# Editing a minibinder against an antibiotic biosynthesis monooxygenase

The starting design is a 94-residue helical minibinder that sits against a helical patch of its target, an antibiotic biosynthesis monooxygenase from Rhodobacterales.

Target sequence: MYVVTVSLTAVAGRAAELRAVLAENAARSVADEPGCRRFDVCETEGAPGRFFLYELYDDRAAFDSHLATPHYAVFRDRSAALVQDKEVQTHVLDPR

Starting binder: GEEERLEEARKEVALEMKALEKILKAIEEIESPEELREFLESALEEARELGMADDMIALIKVLMYRLEAGERERMIKLVKEFMKNRREYGEELQ

Here is the predicted structure of the unmutated complex.
């Protein structure tokens, strides 16, 4: 399985807007993408406006398909002014 | 400011639509899977050189996966859906 982790920092004063946009993308991903197994949105304890995403996909092709969805395109467009910093890492999940 | 950000977004949408129109035409007109794969590989390289967004890069990769699976009809549908979403966003930028 293929894991994507994302750290995001909202532009000052825009955290609530970023949270809403992240939540919508997460909900649509789990609901509409057969290859998306999990999409968690976490707000970092003690750091308002800092978010951590844990995304789990069947494989790399499922992640590519996620990026090509309409709801990801909406997320990209809507979040452009809301994100100060973004860091993306990709991982292969140790099978259990 | 905001006006510069909106103008940049309009330019990005226009660039994306031009690329998508060329890709759709190629899928419809190039009969040889090998020639179409070469076209898509070239389109992927060009998109990377132009610094296109990660969803455009991913779309081209997904099209290549579908081509290897022999799924031309699904490729056309996917590009048209992507184009529809880009047009709707472009209208919101007006």

The binder's third helix lies along the target from A61 to R76, and its fourth helix reaches the target's A68, D77 and R78. Binder residues E12 and E16, on the first helix, join D55 in forming salt bridges with the target's R76.

All structures and binding effects here come from computation, not from measurement. Each mutant is compared with the parent sequence, meaning the best design so far, and edits always refer to the binder.

## 1. A58G and E92D

Binder A58 rests against the target's D64 and L67, while E92 forms a salt bridge with its R78. The pair is predicted to destabilize the complex, so the parent stays. The mutant has no reliable pose to inspect. Glycine removes a methyl group and tends to loosen helices, and aspartate shortens the acid's reach, so either could be responsible.

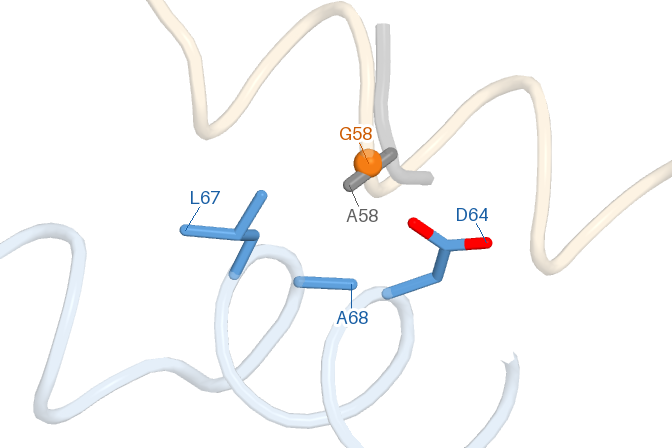
A58G near the target's D64, L67 and A68, with the old side chain in gray, the new in orange and target residues in blue. These views use one predicted model apiece and draw its polar contacts as dashes; the description keeps to bonds found in a majority of the models.

## 2. A14E and R86H

A14 has no steady contact with the target. R86 pairs with the target's D77 but also lies near its like-charged R76. The result is a predicted loss, and neither edit is kept. The binder's placement becomes uncertain. Mostly neutral histidine would ease the repulsion but give up the salt bridge, possibly a poor trade.

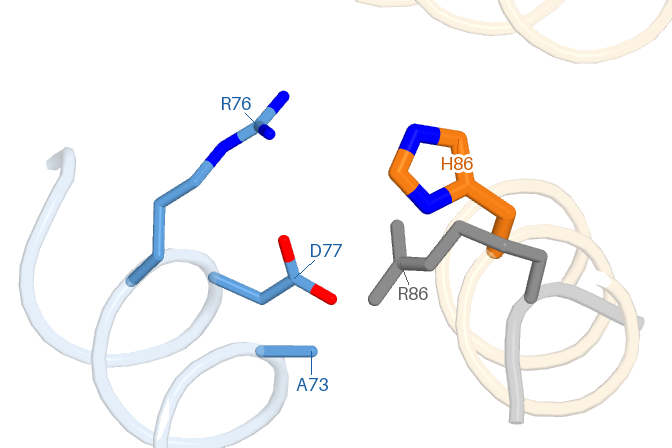
R86H with the target's A73, R76 and D77.

## 3. V62L and Y89E

V62 packs against the target's D64 and S65, and Y89 against its D77. Changing both is predicted to destabilize the complex, and the starting design remains the parent. No trustworthy pose emerges. Leucine may fit less well than valine, and glutamate would put a negative charge beside the target's acidic D77.

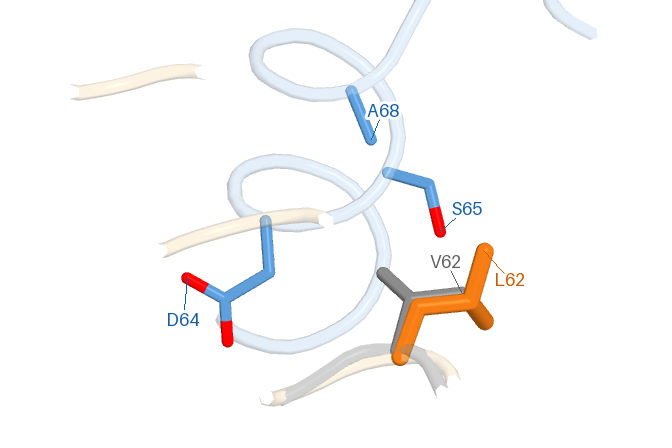
V62L, laid onto the parent's pose, with the target's D64, S65 and A68.

## 4. F82M and N85H

On the fourth helix, F82 packs against the target's A68 and N85 only grazes its P70. This is a predicted gain, and the mutant becomes the parent sequence. M82 keeps the A68 contact, while H85 now packs on P70. A histidine ring offers proline a flat surface, and flexible methionine may settle more easily than phenylalanine, though their contributions cannot be separated.

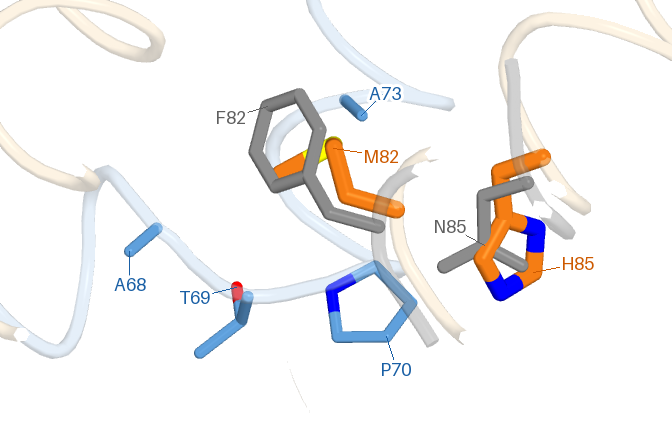
N85H and F82M with the target's A68, T69, P70 and A73.

## 5. A58S and M82A

A58 lies against the target's D64 and L67, and the newly installed M82 against its A68. A large predicted loss follows, and both edits are dropped. The model cannot place this mutant with confidence. Serine puts a hydroxyl into a partly nonpolar contact, and alanine removes most of a packing side chain; both could hurt.

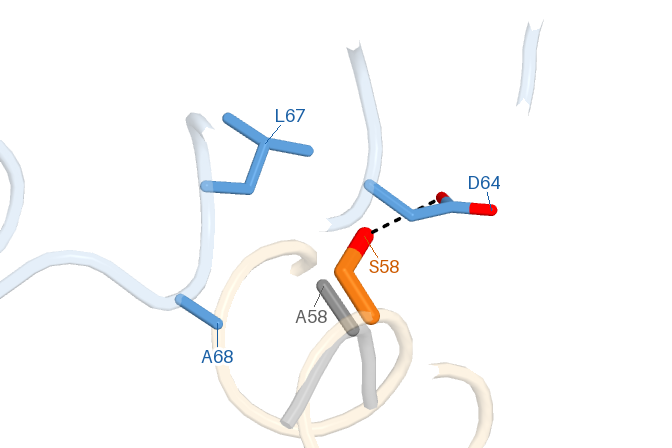
A58S with the target's D64, L67 and A68.

## 6. A58S and Y65F

The same edit at A58 comes with one at Y65, which packs on the target's A61 and D64 and hydrogen-bonds to D64. This combination is predicted to destabilize the complex strongly and is discarded. Again there is no dependable pose. Phenylalanine lacks tyrosine's hydrogen-bonding hydroxyl, but A58S is common to both of these large losses, which puts it under suspicion too.

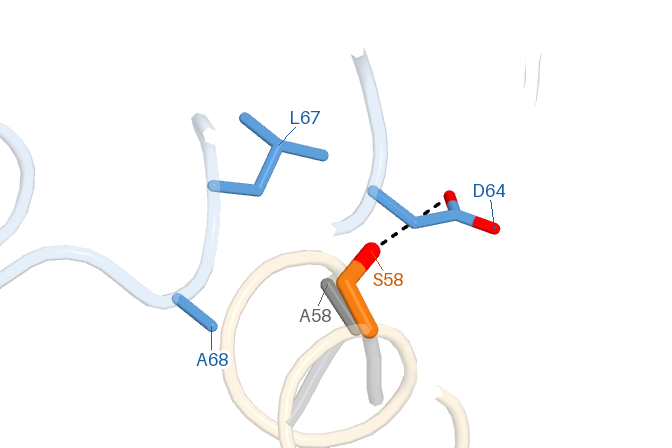
A58S in this mutant, beside the target's D64, L67 and A68.

## 7. L59I and M64I

Binder L59 packs on the target's A68, while binder M64 makes no lasting contact with the target. The outcome is a large predicted gain, and both edits pass into the parent sequence.

I59 still meets A68, and I64 stays off the interface. Elsewhere, D55 picks up the target's L67 and M82 shifts from A68 to P70, while A53 loses its packing on R76 and R86 its salt bridge with D77. The isoleucines may reseat the helices, but the contacts alone do not explain so large an effect.

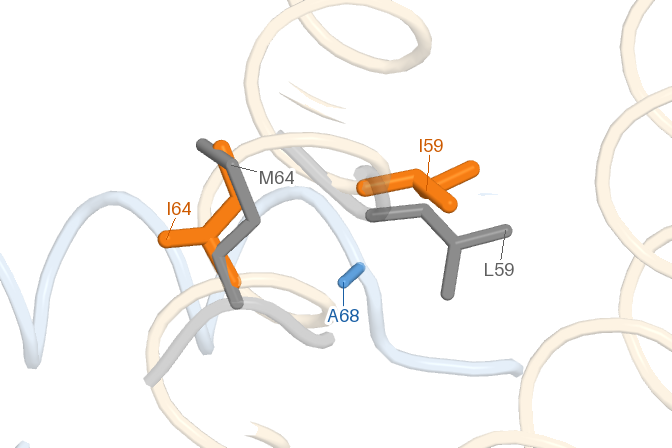
L59I and M64I with the target's A68.

## 8. D54I and L78R

In the current parent, D54 just brushes the target's L67, and L78 just brushes its A68. The edits are predicted to destabilize the complex sharply, so the parent is unchanged. The pose is too uncertain to read. Arginine may be awkward in a nonpolar spot, and replacing an aspartate at the start of a helix may remove a stabilizing cap.

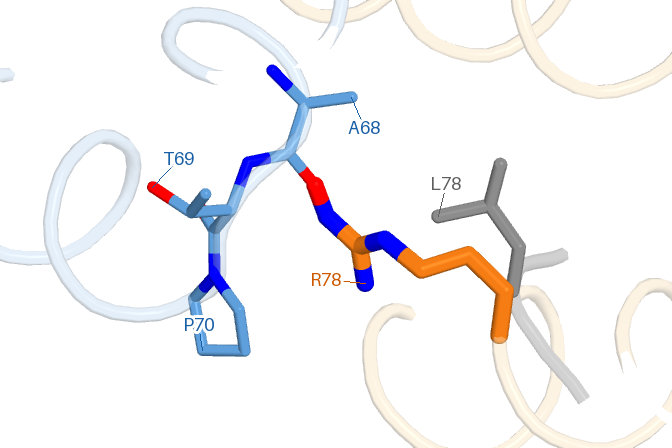
L78R with the target's A68, T69 and P70.

## 9. Y65R and K80E

Binder Y65 packs on the target's A61 and D64, with a hydrogen bond to the latter; K80 has no steady partner on the target. Together the edits are predicted to stabilize the complex, and they are carried forward.

R65 keeps the A61 packing and forms a salt bridge with D64, and binder L78 now packs on the target's A68. Arginine's long stem and charged tip plausibly suit an alanine next to an acid. E80 makes no steady contact, though it could contribute indirectly.

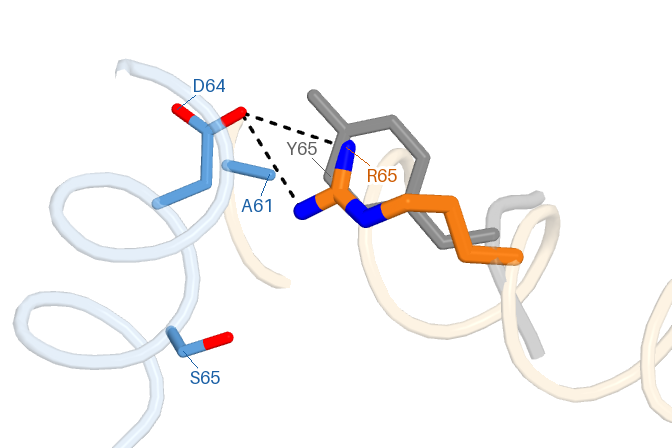
Y65R with the target's A61, D64 and S65.

## 10. R65K and E92D

R65 packs on the target's A61 and pairs with its D64, while E92 pairs with its R78. Although both edits preserve charge, they bring a predicted loss and are not adopted. K65 only skims A61, and both salt bridges disappear. Charge alone seems insufficient: the pairings may need arginine's broad tip and glutamate's extra length.

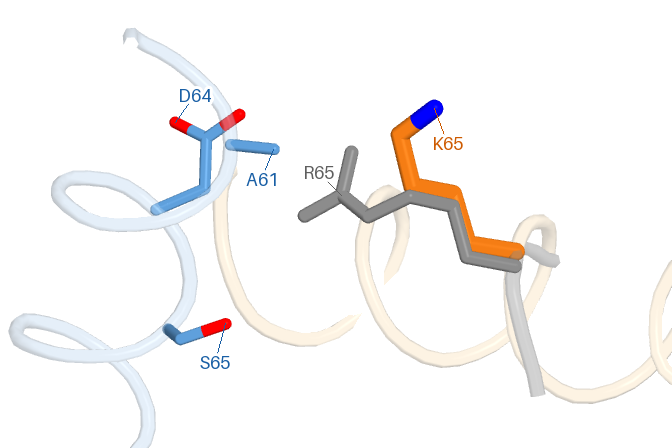
R65K with the target's A61, D64 and S65.

## 11. D55E and L78N

D55 packs against the target's L67, Y72 and R76 and forms a salt bridge with R76. L78 sits on the target's A68. The predicted loss is large, and the parent stands.

E55 keeps the salt bridge and adds a hydrogen bond to Y72, and R86 regains the target's D77. However, E55 leaves L67 and N78 leaves A68. The lost nonpolar packing may outweigh the new polar contacts.

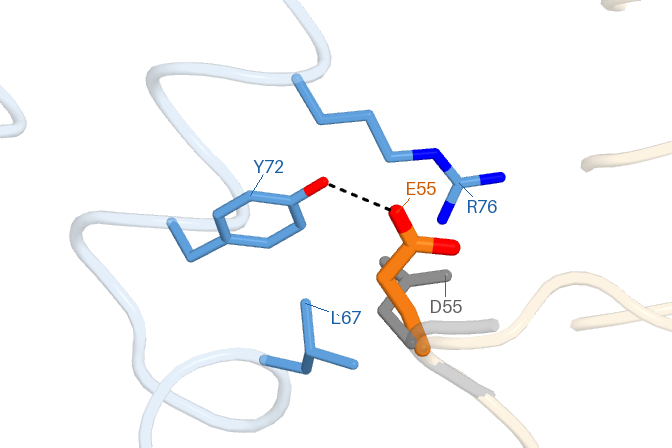
D55E with the target's L67, Y72 and R76.

## 12. D55S and V62I

D55 is engaged with the target's L67, Y72 and R76, and V62 with its D64. This mutant is predicted to destabilize the complex substantially and is set aside.

S55 still touches Y72, but it loses L67 and offers R76 only a hydrogen bond. I62 makes glancing contact with D64, S65 and A68. Binder A53, D54 and R86 gain contacts, while E12 loses the target's R76 and L78 loses its A68. Aspartate seems to combine charge and fit in a way that neither serine nor glutamate matches, though both were tested alongside other edits.

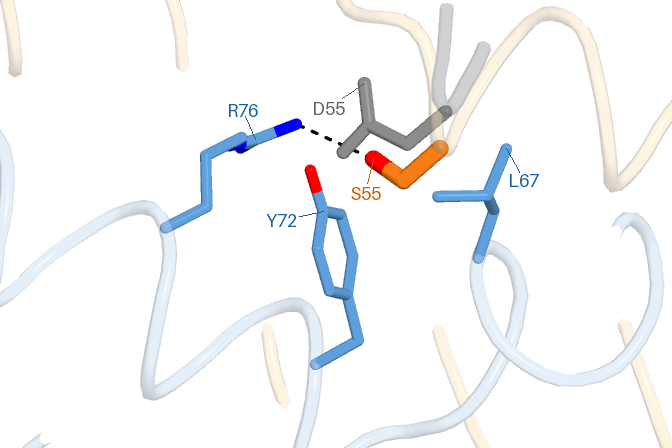
D55S with the target's L67, Y72 and R76.

## 13. R65F and E92W

These edits put aromatic rings in place of R65, which meets the target's A61 and D64, and E92, which meets its R78. They produce a large predicted loss, and neither survives. Both new side chains lack steady contact with the target. The likely cost is giving up salt bridges without gaining packing in return.

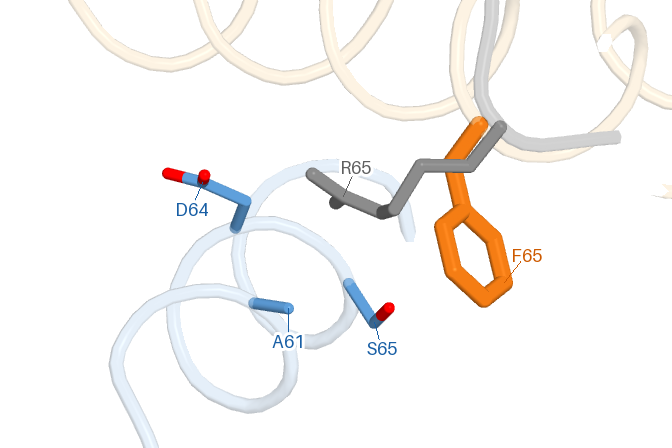
R65F with the target's A61, D64 and S65.

## 14. A53G and A58F

A53, in a binder loop, lightly touches the target's R76, and A58 sits against its D64 and L67. The complex is predicted to be much less stable, so the parent is retained. No convincing pose is found. Phenylalanine probably needs more room than position 58 offers, and glycine may make the loop floppier.

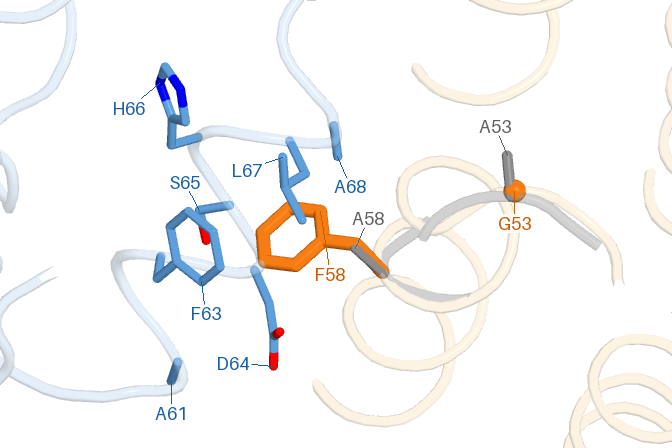
A58F and A53G, laid onto the parent's pose, with the target's A61 and F63 through A68.

## 15. R5V and V62S

R5 grazes the target's A80 and A81, while V62 packs on its D64. Here the result is a heavy predicted loss, and the edits go no further. The binding arrangement is unresolved. With leucine, isoleucine and serine all appearing in losing mutants, position 62 may favor valine's particular size and shape, although R5V could also matter.

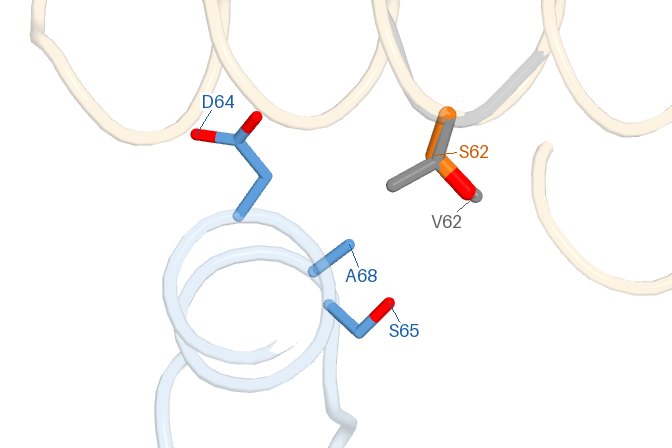
V62S, laid onto the parent's pose, with the target's D64, S65 and A68.

## 16. A58M and E81Y

A58 contacts the target's D64 and L67, and binder E81 makes only slight contact with its P70. The pair is predicted to destabilize the complex severely and is rejected. Without a credible pose, any tyrosine packing on P70 cannot be judged. Methionine is flexible, yet it may still overfill the space that alanine occupies.

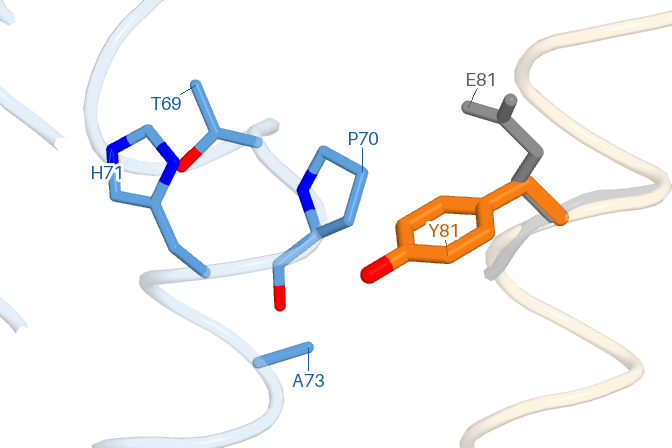
E81Y, laid onto the parent's pose, with the target's T69, P70, H71 and A73.

## 17. R65I and E81D

R65 holds the target's A61 and D64, while E81 sits at the fringe of its P70. The edits give a predicted loss, leaving the parent in place. Neither I65 nor D81 touches the target consistently. Isoleucine is short and uncharged, so the missing salt bridge to D64 is a plausible cause.

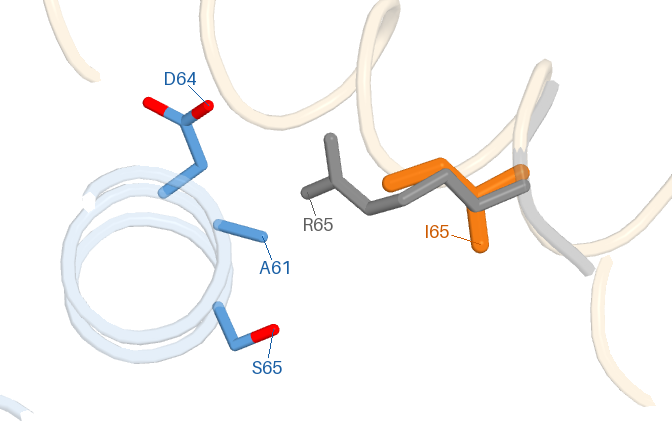
R65I with the target's A61, D64 and S65.

## What this target wants from a binder

The best design overall is mutant 9, carrying L59I, M64I, Y65R, K80E, F82M and N85H. Its interface is modelled with confidence, and it is predicted to form a far more stable complex than the starting design.

Final binder: GEEERLEEARKEVALEMKALEKILKAIEEIESPEELREFLESALEEARELGMADDMIAIIKVLIRRLEAGERERMIKLVEEMMKHRREYGEELQ

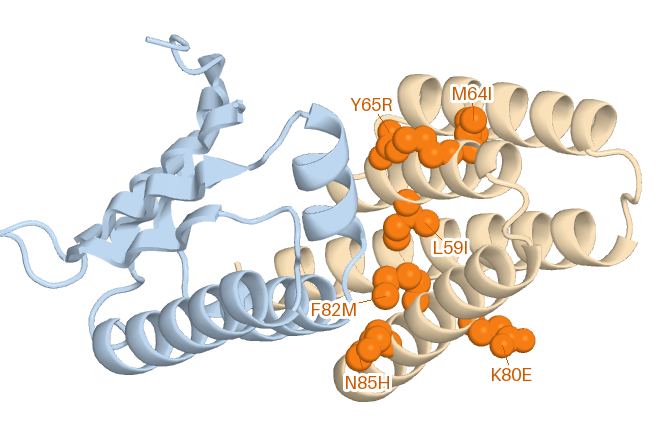
The final complex, with the target in pale blue, the binder in pale orange and side chains that differ from the start as orange spheres.

The predictions favor a closely fitting third helix: alanine at binder position 58 against the target's D64 and L67, isoleucine at 59 against A68, and valine at 62 against D64. On the fourth helix, they favor packing side chains, with L78 on the target's A68, M82 on A73, H85 on P70 and A73, and Y89 on D77.

Around this packing, they favor charges with the right shape and reach. Binder E12, E16 and D55 pair with the target's R76, K61 and R65 with its D64, and E92 with its R78.

The edits to avoid are those that resize positions 58 and 62, put polar groups at 78, or replace D55, R65 or E92, even with the same charge. Because edits always came in pairs, these predicted preferences are firmest where several substitutions agree.